# Sequential edits to a nanobody against a phage tail terminator

## Starting design

The starting design is a nanobody of 125 residues, placed against the tail terminator protein of an unclassified member of the Caudoviricetes, the tailed phages. Every structure and every binding outcome described here is a computed estimate; none has been measured. Residues are numbered sequentially along each chain shown, not by an antibody scheme.

Target sequence: MAPRLKLQELLETILGSSEVYFQPGAQVTMDYPAIVYNVDGLDTEWADNLAYKQDVEYQVVVIHRDPDNEVWREVGRLPKSSLQRTQVVGNLNHYYFNISF

Starting binder sequence: QVQLVESGGGSVQAGGSLRLSCAASGQISSIIYMGWFRQAPGKEREGVAALNVFQEIPYYADSVKGRFTVSLDNAKNTVYLQMNSLKPEDTALYYCAAATRVPYNPLRVSEYKYWGQGTQVTVSA

All three binder loops reach the target. In CDR1, I32 packs against T13 on a target helix. In CDR2, F54 lies on E9 and L10 of that helix, while Q55 packs on P79 and F101 and its side chain hydrogen-bonds to the backbone of P79; I57 also rests on P79. In CDR3, R101 forms a salt bridge with E74 on a second target helix. V102 packs on I14, E74, R77 and L78, and its backbone hydrogen-bonds to E74 and R77. Y104 packs on R77 and hydrogen-bonds to it.

Each trial below edits the working design, which changes only when a variant is predicted to bind better.

## Trial 1: Y33→S, Y59→W, Y104→F

Y33 in CDR1 and Y59 in CDR2 both graze the target's P79. Y104 in CDR3 packs on R77 and hydrogen-bonds to it. The edits are Y33→S, Y59→W and Y104→F.

In the triple variant, the binder's predicted hold on the target is weaker, and the working design stays. W59 now packs on P79, but S33 loses its touch there and F104 keeps only the packing on R77. The lost polar contact may outweigh the added tryptophan surface, though the edits cannot be separated.

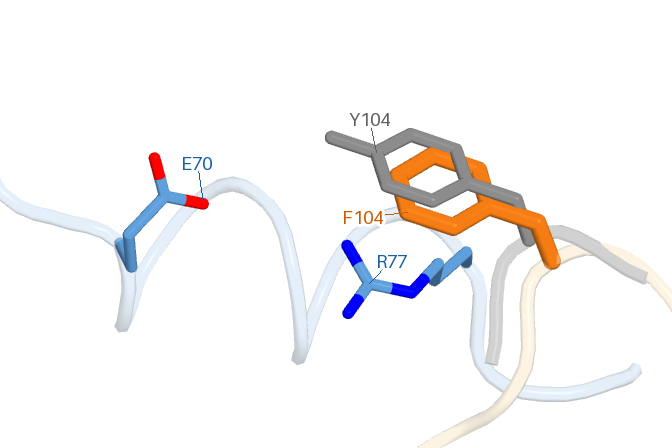
Close-up of Y104→F, with target residues E70 and R77; the old side chain is gray, the new one orange and the target's residues blue. These views use one predicted model apiece and draw its polar contacts as dashes; some don't hold up in repeat predictions, and the text doesn't count them.

## Trial 2: Y33→M, Q55→L, R101→Q

Here Y33, which brushes P79, becomes methionine. Q55, which packs on P79 and F101 and bonds to the P79 backbone, becomes leucine. R101, the salt-bridge partner of E74, becomes glutamine.

In terms of binding the target, this combination presumably makes the binder far inferior to the working design, which is kept. The model settles on no reliable placement, so no new contacts can be read. One plausible factor is that neutral glutamine cannot keep the charge pairing with E74.

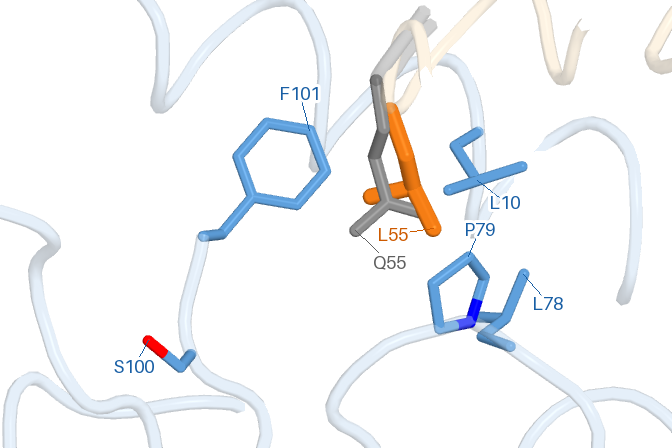
Close-up of Q55→L, laid onto the earlier design's pose, with target residues L10, L78, P79, S100 and F101.

## Trial 3: S29→V, Y59→F, V102→Q

S29 in CDR1 lightly touches T13, and Y59 lightly touches P79. V102 packs on I14, E74, R77 and L78. The edits are S29→V, Y59→F and V102→Q.

Under these edits, the predicted affinity of the binder moves sharply downward, and the working design is retained. Again the predicted placement is too uncertain to yield contacts. Polar glutamine is probably a poor substitute for valine beside I14 and L78, but the other two edits may contribute.

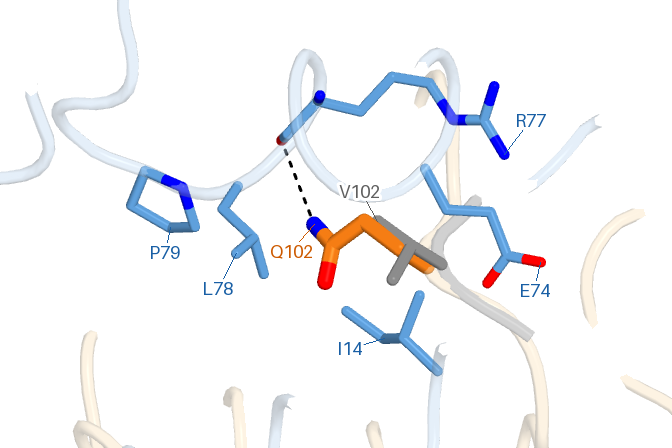
Close-up of V102→Q, with target residues I14, E74, R77, L78 and P79.

## Trial 4: S29→T, Q55→R, I57→L

S29 again sits lightly against T13. Q55 holds P79 and F101, and I57 packs on P79. They become threonine, arginine and leucine respectively.

Predicted binding of the target after these edits deteriorates severely, so the working design stands. No trustworthy pose emerges, and the contacts therefore cannot explain the result. Arginine's bulk and charge at position 55 are possible causes, not demonstrated ones.

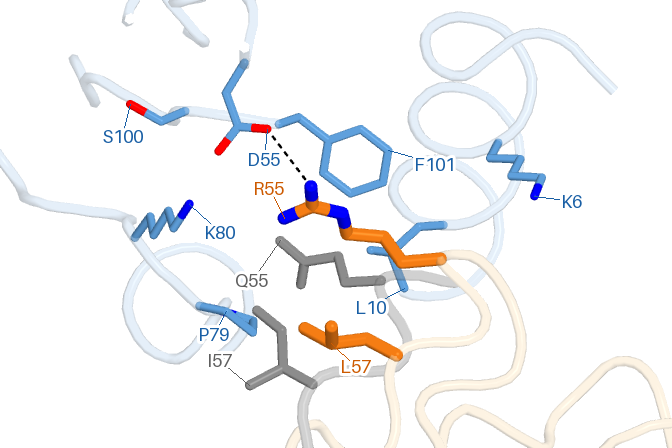
Close-up of Q55→R and I57→L, with target residues K6, L10, D55, P79, K80, S100 and F101.

## Trial 5: Y59→F, P103→W, Y104→D

Y59 skims P79, and P103 in CDR3 skims R77. Y104 packs on R77 and hydrogen-bonds to it. The edits are Y59→F, P103→W and Y104→D.

Binding to the target under this set is predicted to be badly impaired, and the working design remains. F59 and W103 touch no more than their predecessors did, while D104 barely reaches R77. I57 gains packing on K80. The small aspartate likely gives up much of tyrosine's contact surface, despite carrying a charge opposite to that of R77.

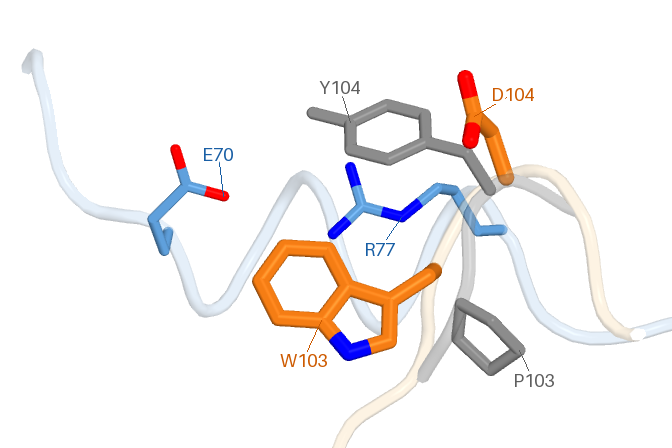
Close-up of Y104→D and P103→W, with target residues E70 and R77.

## Trial 6: S29→D, F54→Y, Y104→F

S29 lies at the edge of T13, F54 packs on E9 and L10, and Y104 both packs on and hydrogen-bonds to R77. The edits are S29→D, F54→Y and Y104→F.

In this variant, the binder's predicted hold on the target is essentially unchanged; with no gain, the edits are not carried forward. Y54 packs on K6, E9 and L10 and hydrogen-bonds to T13. F104 keeps its packing on R77 without the hydrogen bond, and D29 still only brushes T13. The new polar contact at T13 may offset the one lost at R77.

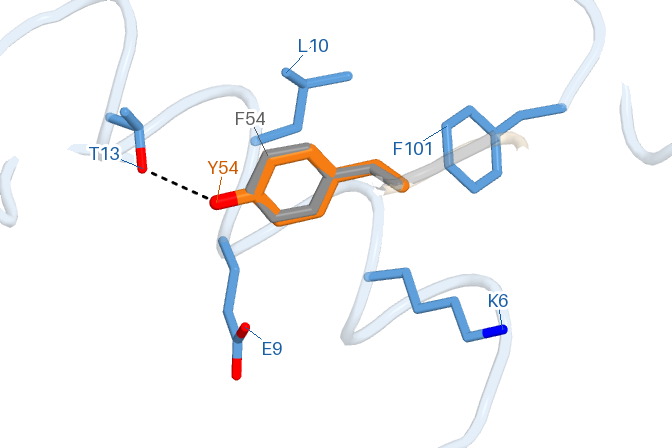
Close-up of F54→Y, with target residues K6, E9, L10, T13 and F101.

## Trial 7: F54→L

This single edit replaces F54, the CDR2 aromatic that lies on E9 and L10, with leucine.

In terms of binding the target, F54→L presumably makes the binder inferior to the working design, which is kept. L54 packs on K6, L7, L10 and F101 but no longer on E9. The contact list alone does not explain the loss; the missing aromatic ring is a reasonable suspect.

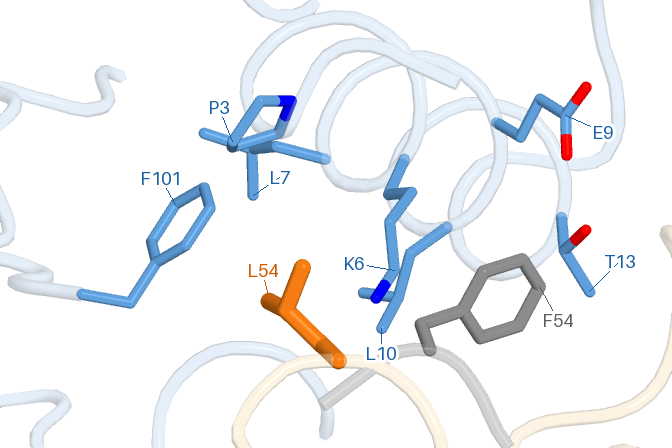
Close-up of F54→L, with target residues P3, K6, L7, E9, L10, T13 and F101.

## Trial 8: E56→P

E56 in CDR2 makes slight contact with K6 of the target. The only edit is E56→P.

Under E56→P, the predicted affinity of this binder moves downward, and the working design stays. P56 has no steady contact. Its neighbour Q55 shifts too, losing its packing on P79 and exchanging its hydrogen bond to the P79 backbone for one to the S100 backbone. Removing a negative charge near K6 probably does not help, and the disturbance at Q55 may add to the cost.

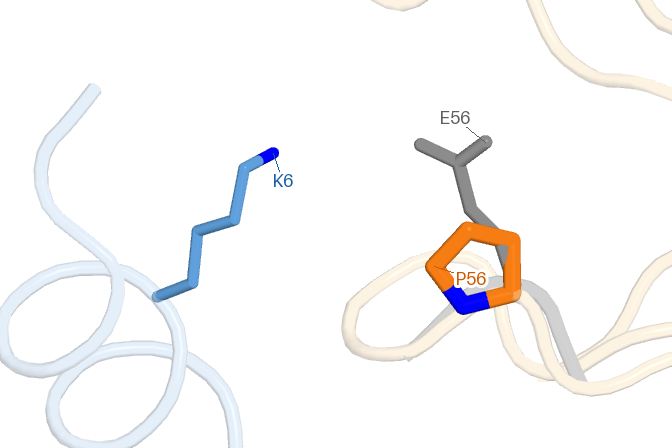
Close-up of E56→P, with target residue K6.

## Trial 9: R101→S, P103→I, Y104→L

Three CDR3 residues change. R101 pairs with E74, P103 lies loosely by R77, and Y104 packs on and hydrogen-bonds to R77. The edits are R101→S, P103→I and Y104→L.

Predicted binding of the target by this variant deteriorates greatly, leaving the working design in place. The model offers no dependable pose. Serine cannot form the salt bridge with E74, nor can leucine supply a side-chain hydrogen bond to R77; either loss could matter.

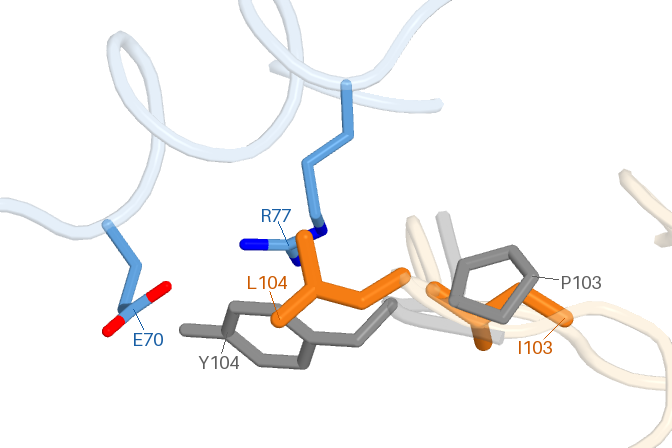
Close-up of Y104→L and P103→I, laid onto the earlier design's pose, with target residues E70 and R77.

## Trial 10: I32→S

I32 is the CDR1 residue that packs on T13. It alone is edited, to serine.

Binding to the target under I32→S is predicted to be strongly impaired, and the working design is retained. S32 makes no steady contact. Serine is smaller and more polar than isoleucine, so it likely leaves this part of the helix poorly covered.

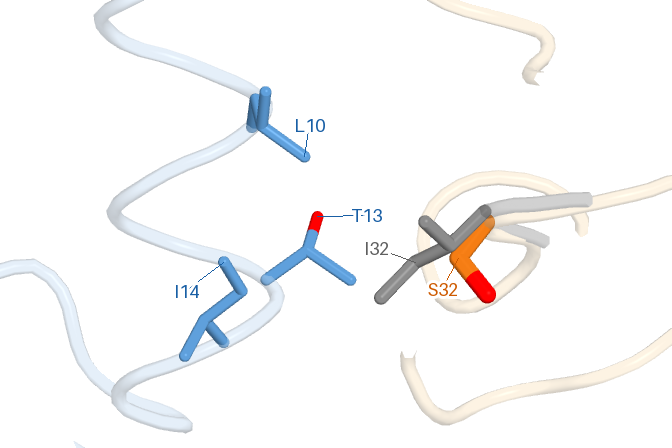
Close-up of I32→S, with target residues L10, T13 and I14.

## Trial 11: V102→Y

V102 packs on I14, E74, R77 and L78, with backbone hydrogen bonds to E74 and R77. The single edit is V102→Y.

In the V102→Y variant, the binder's predicted hold on the target is much weaker, so the working design stands. Y102 packs on R77 and L78 and keeps only the backbone bond to R77. Elsewhere, Q55 loses both its packing on P79 and its hydrogen bond there. Tyrosine is probably too large for the space valine occupies.

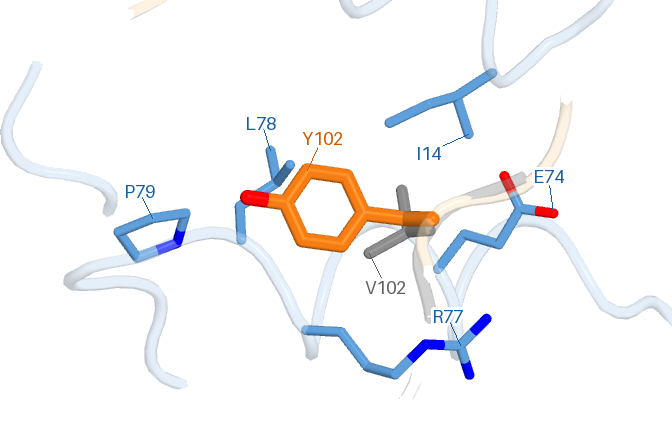
Close-up of V102→Y, with target residues I14, E74, R77, L78 and P79.

## Trial 12: S29→Q, Y33→M, V102→A

S29 and Y33 have only light contact, with T13 and P79 respectively. V102 is packed among I14, E74, R77 and L78. The edits are S29→Q, Y33→M and V102→A.

In terms of binding the target, this set presumably makes the binder far inferior to the working design, which remains. A102 keeps both backbone hydrogen bonds but packs only on E74. M33 has no steady contact, Q29 still just brushes T13, and Q55 loses its bond to P79, although I32 gains packing on L10. Alanine is likely too small to fill valine's place.

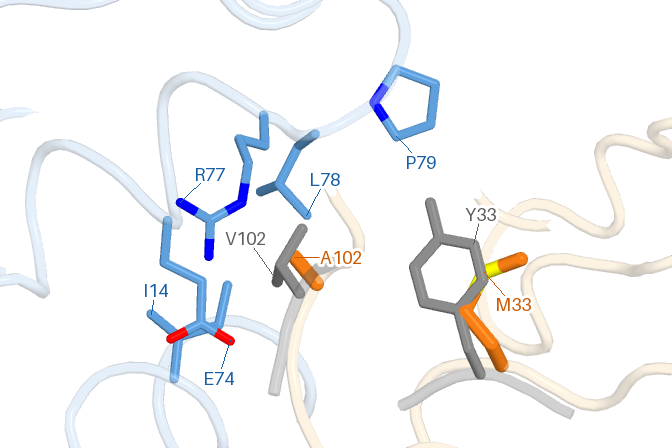
Close-up of V102→A and Y33→M, with target residues I14, E74, R77, L78 and P79.

## Trial 13: S30→N, F54→Y, V102→W

S30 in CDR1 grazes T13, F54 lies on E9 and L10, and V102 fills its site by I14, E74, R77 and L78. The edits are S30→N, F54→Y and V102→W.

Under these edits, the predicted affinity moves steeply downward, and the working design is unchanged. Y54 gains a hydrogen bond to T13. W102 keeps the backbone bonds, adds a side-chain bond to the backbone of R77 and packs on L10, E74, R77, L78 and P79, but leaves I14. Q55 loses its contacts with P79. Tryptophan's bulk may displace its surroundings, at a cost the added contacts do not repay.

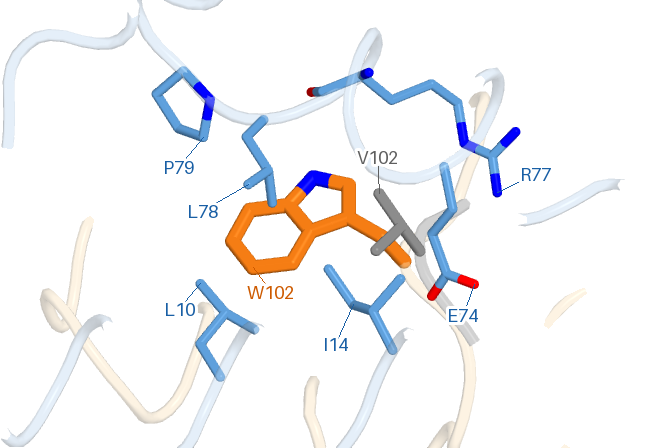
Close-up of V102→W, with target residues L10, I14, E74, R77, L78 and P79.

## Trial 14: Q55→M

Q55 packs on P79 and F101, and its side chain hydrogen-bonds to the P79 backbone. The single edit is Q55→M.

Predicted binding of the target by this binder after Q55→M improves, and the edit is carried forward. M55 gives up the hydrogen bond but packs on L10, P79 and F101. Methionine's nonpolar side chain probably suits these largely hydrophobic neighbours better than glutamine's polar one.

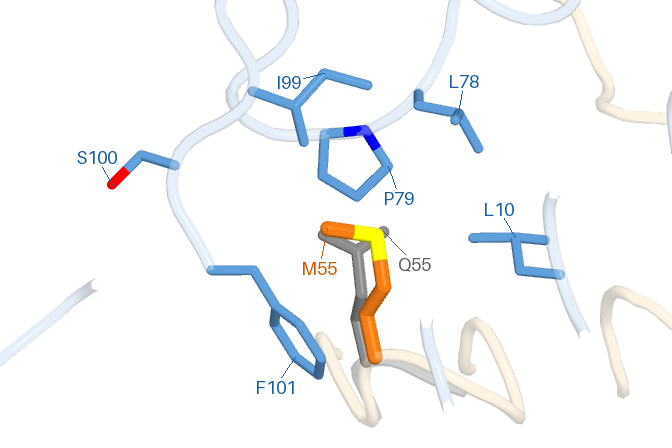
Close-up of Q55→M, with target residues L10, L78, P79, I99, S100 and F101.

## Trial 15: N52→F, P106→E, E111→D

With M55 in place, N52 in CDR2 sits lightly against L10, L78 and P79. P106 and E111, both in CDR3, have no steady target contact. The edits are N52→F, P106→E and E111→D.

Binding to the target under this set is predicted to be improved, and all three edits join the working design. F52 packs on L10, L78 and P79. I32 gains L10, and F54 gains K6 and F101. In exchange, M55 gives up L10 and P79, and E56 loses a salt bridge with K6. E106 and D111 still touch nothing steadily, so the large nonpolar ring of F52 is the likelier source of the gain, though no variant isolates it.

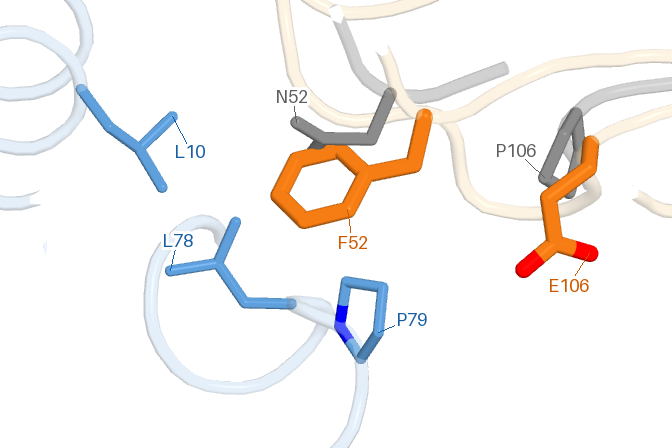
Close-up of N52→F and P106→E, with target residues L10, L78 and P79.

## Trial 16: Y33→L, M55→W, Y104→D

Y33 still only skims P79. M55 now packs on K80 and F101, and Y104 packs on R77 while hydrogen-bonding to E70 and R77. The edits are Y33→L, M55→W and Y104→D.

In this variant, the binder's predicted hold on the target is far weaker, and the working design stays. W55 spreads over L10, L78, P79, K80, I99 and F101 and bonds to the S100 backbone. However, F52 loses L10 and L78, F54 trades E9 for L7, L33 has no steady contact, and D104 keeps packing on R77 but no hydrogen bonds. The large tryptophan may crowd out F52, while the loss of tyrosine at 104 may also count.

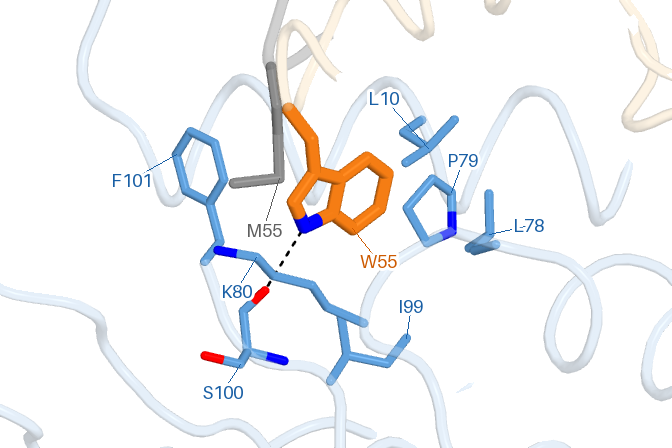
Close-up of M55→W, with target residues L10, L78, P79, K80, I99, S100 and F101.

## Trial 17: F54→I, V102→F, Y104→N

F54 packs on K6, E9, L10 and F101. V102 holds I14, E74, R77 and L78, and Y104 holds E70 and R77. The edits are F54→I, V102→F and Y104→N.

In terms of binding the target, the combination presumably makes the binder far inferior to the working design, which is kept. No reliable pose is found, so contacts give no explanation. Two aromatic rings are lost and a larger side chain replaces V102; any of these changes could contribute.

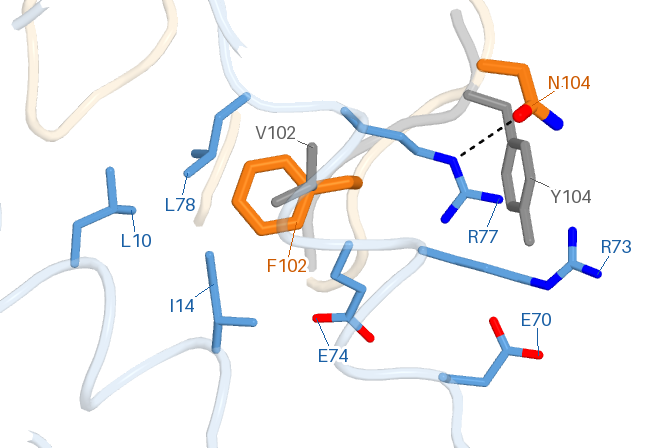
Close-up of V102→F and Y104→N, with target residues L10, I14, E70, R73, E74, R77 and L78.

## Final design

The best design overall is the working design from trial 15: the starting nanobody with N52→F, Q55→M, P106→E and E111→D. It is predicted to bind far better than the start.

Final binder sequence: QVQLVESGGGSVQAGGSLRLSCAASGQISSIIYMGWFRQAPGKEREGVAALFVFMEIPYYADSVKGRFTVSLDNAKNTVYLQMNSLKPEDTALYYCAAATRVPYNELRVSDYKYWGQGTQVTVSA

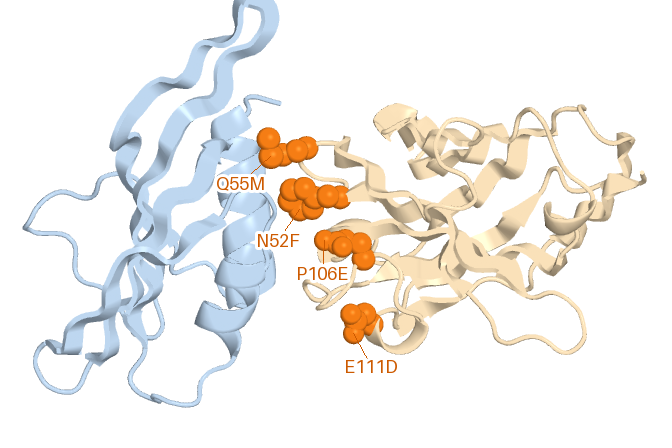
The whole final complex, with the target in pale blue, the binder in pale orange and the side chains that differ from the start as orange spheres.

## What this target wants from a binder

The predictions favor a nonpolar CDR2 surface over L10, L78, P79 and F101 of the target. Position 55 suits methionine, the one replacement there tested alone. Leucine, arginine and tryptophan all appear in much weaker variants, but always beside other edits. Phenylalanine at 52 looks favorable, with the caution that it arrived with two other changes. Position 54 seems to want an aromatic: leucine alone is worse, while tyrosine appears in one variant that holds level and one that falls sharply alongside V102→W.

In CDR1, position 32 calls for a nonpolar side chain against the helix at T13; serine alone is very costly.

In CDR3, valine at 102 looks finely matched to its site. Tyrosine alone is far worse, and every variant carrying glutamine, alanine, tryptophan or phenylalanine there also falls far, though with other edits present. Arginine at 101 suits the negative charge of E74, and both variants that remove it do much worse, again in combinations. At 104, an aromatic beside R77 seems preferable: phenylalanine appears in one level variant and one weaker one, while aspartate, leucine and asparagine appear only in much weaker ones.

What to avoid, on these predictions, is a polar residue at 32, a change of size or polarity at 102, and proline at 56 near K6. More contact is not a goal in itself: tryptophan at 55 or 102 touches more of the target, yet both variants are predicted to bind far less well.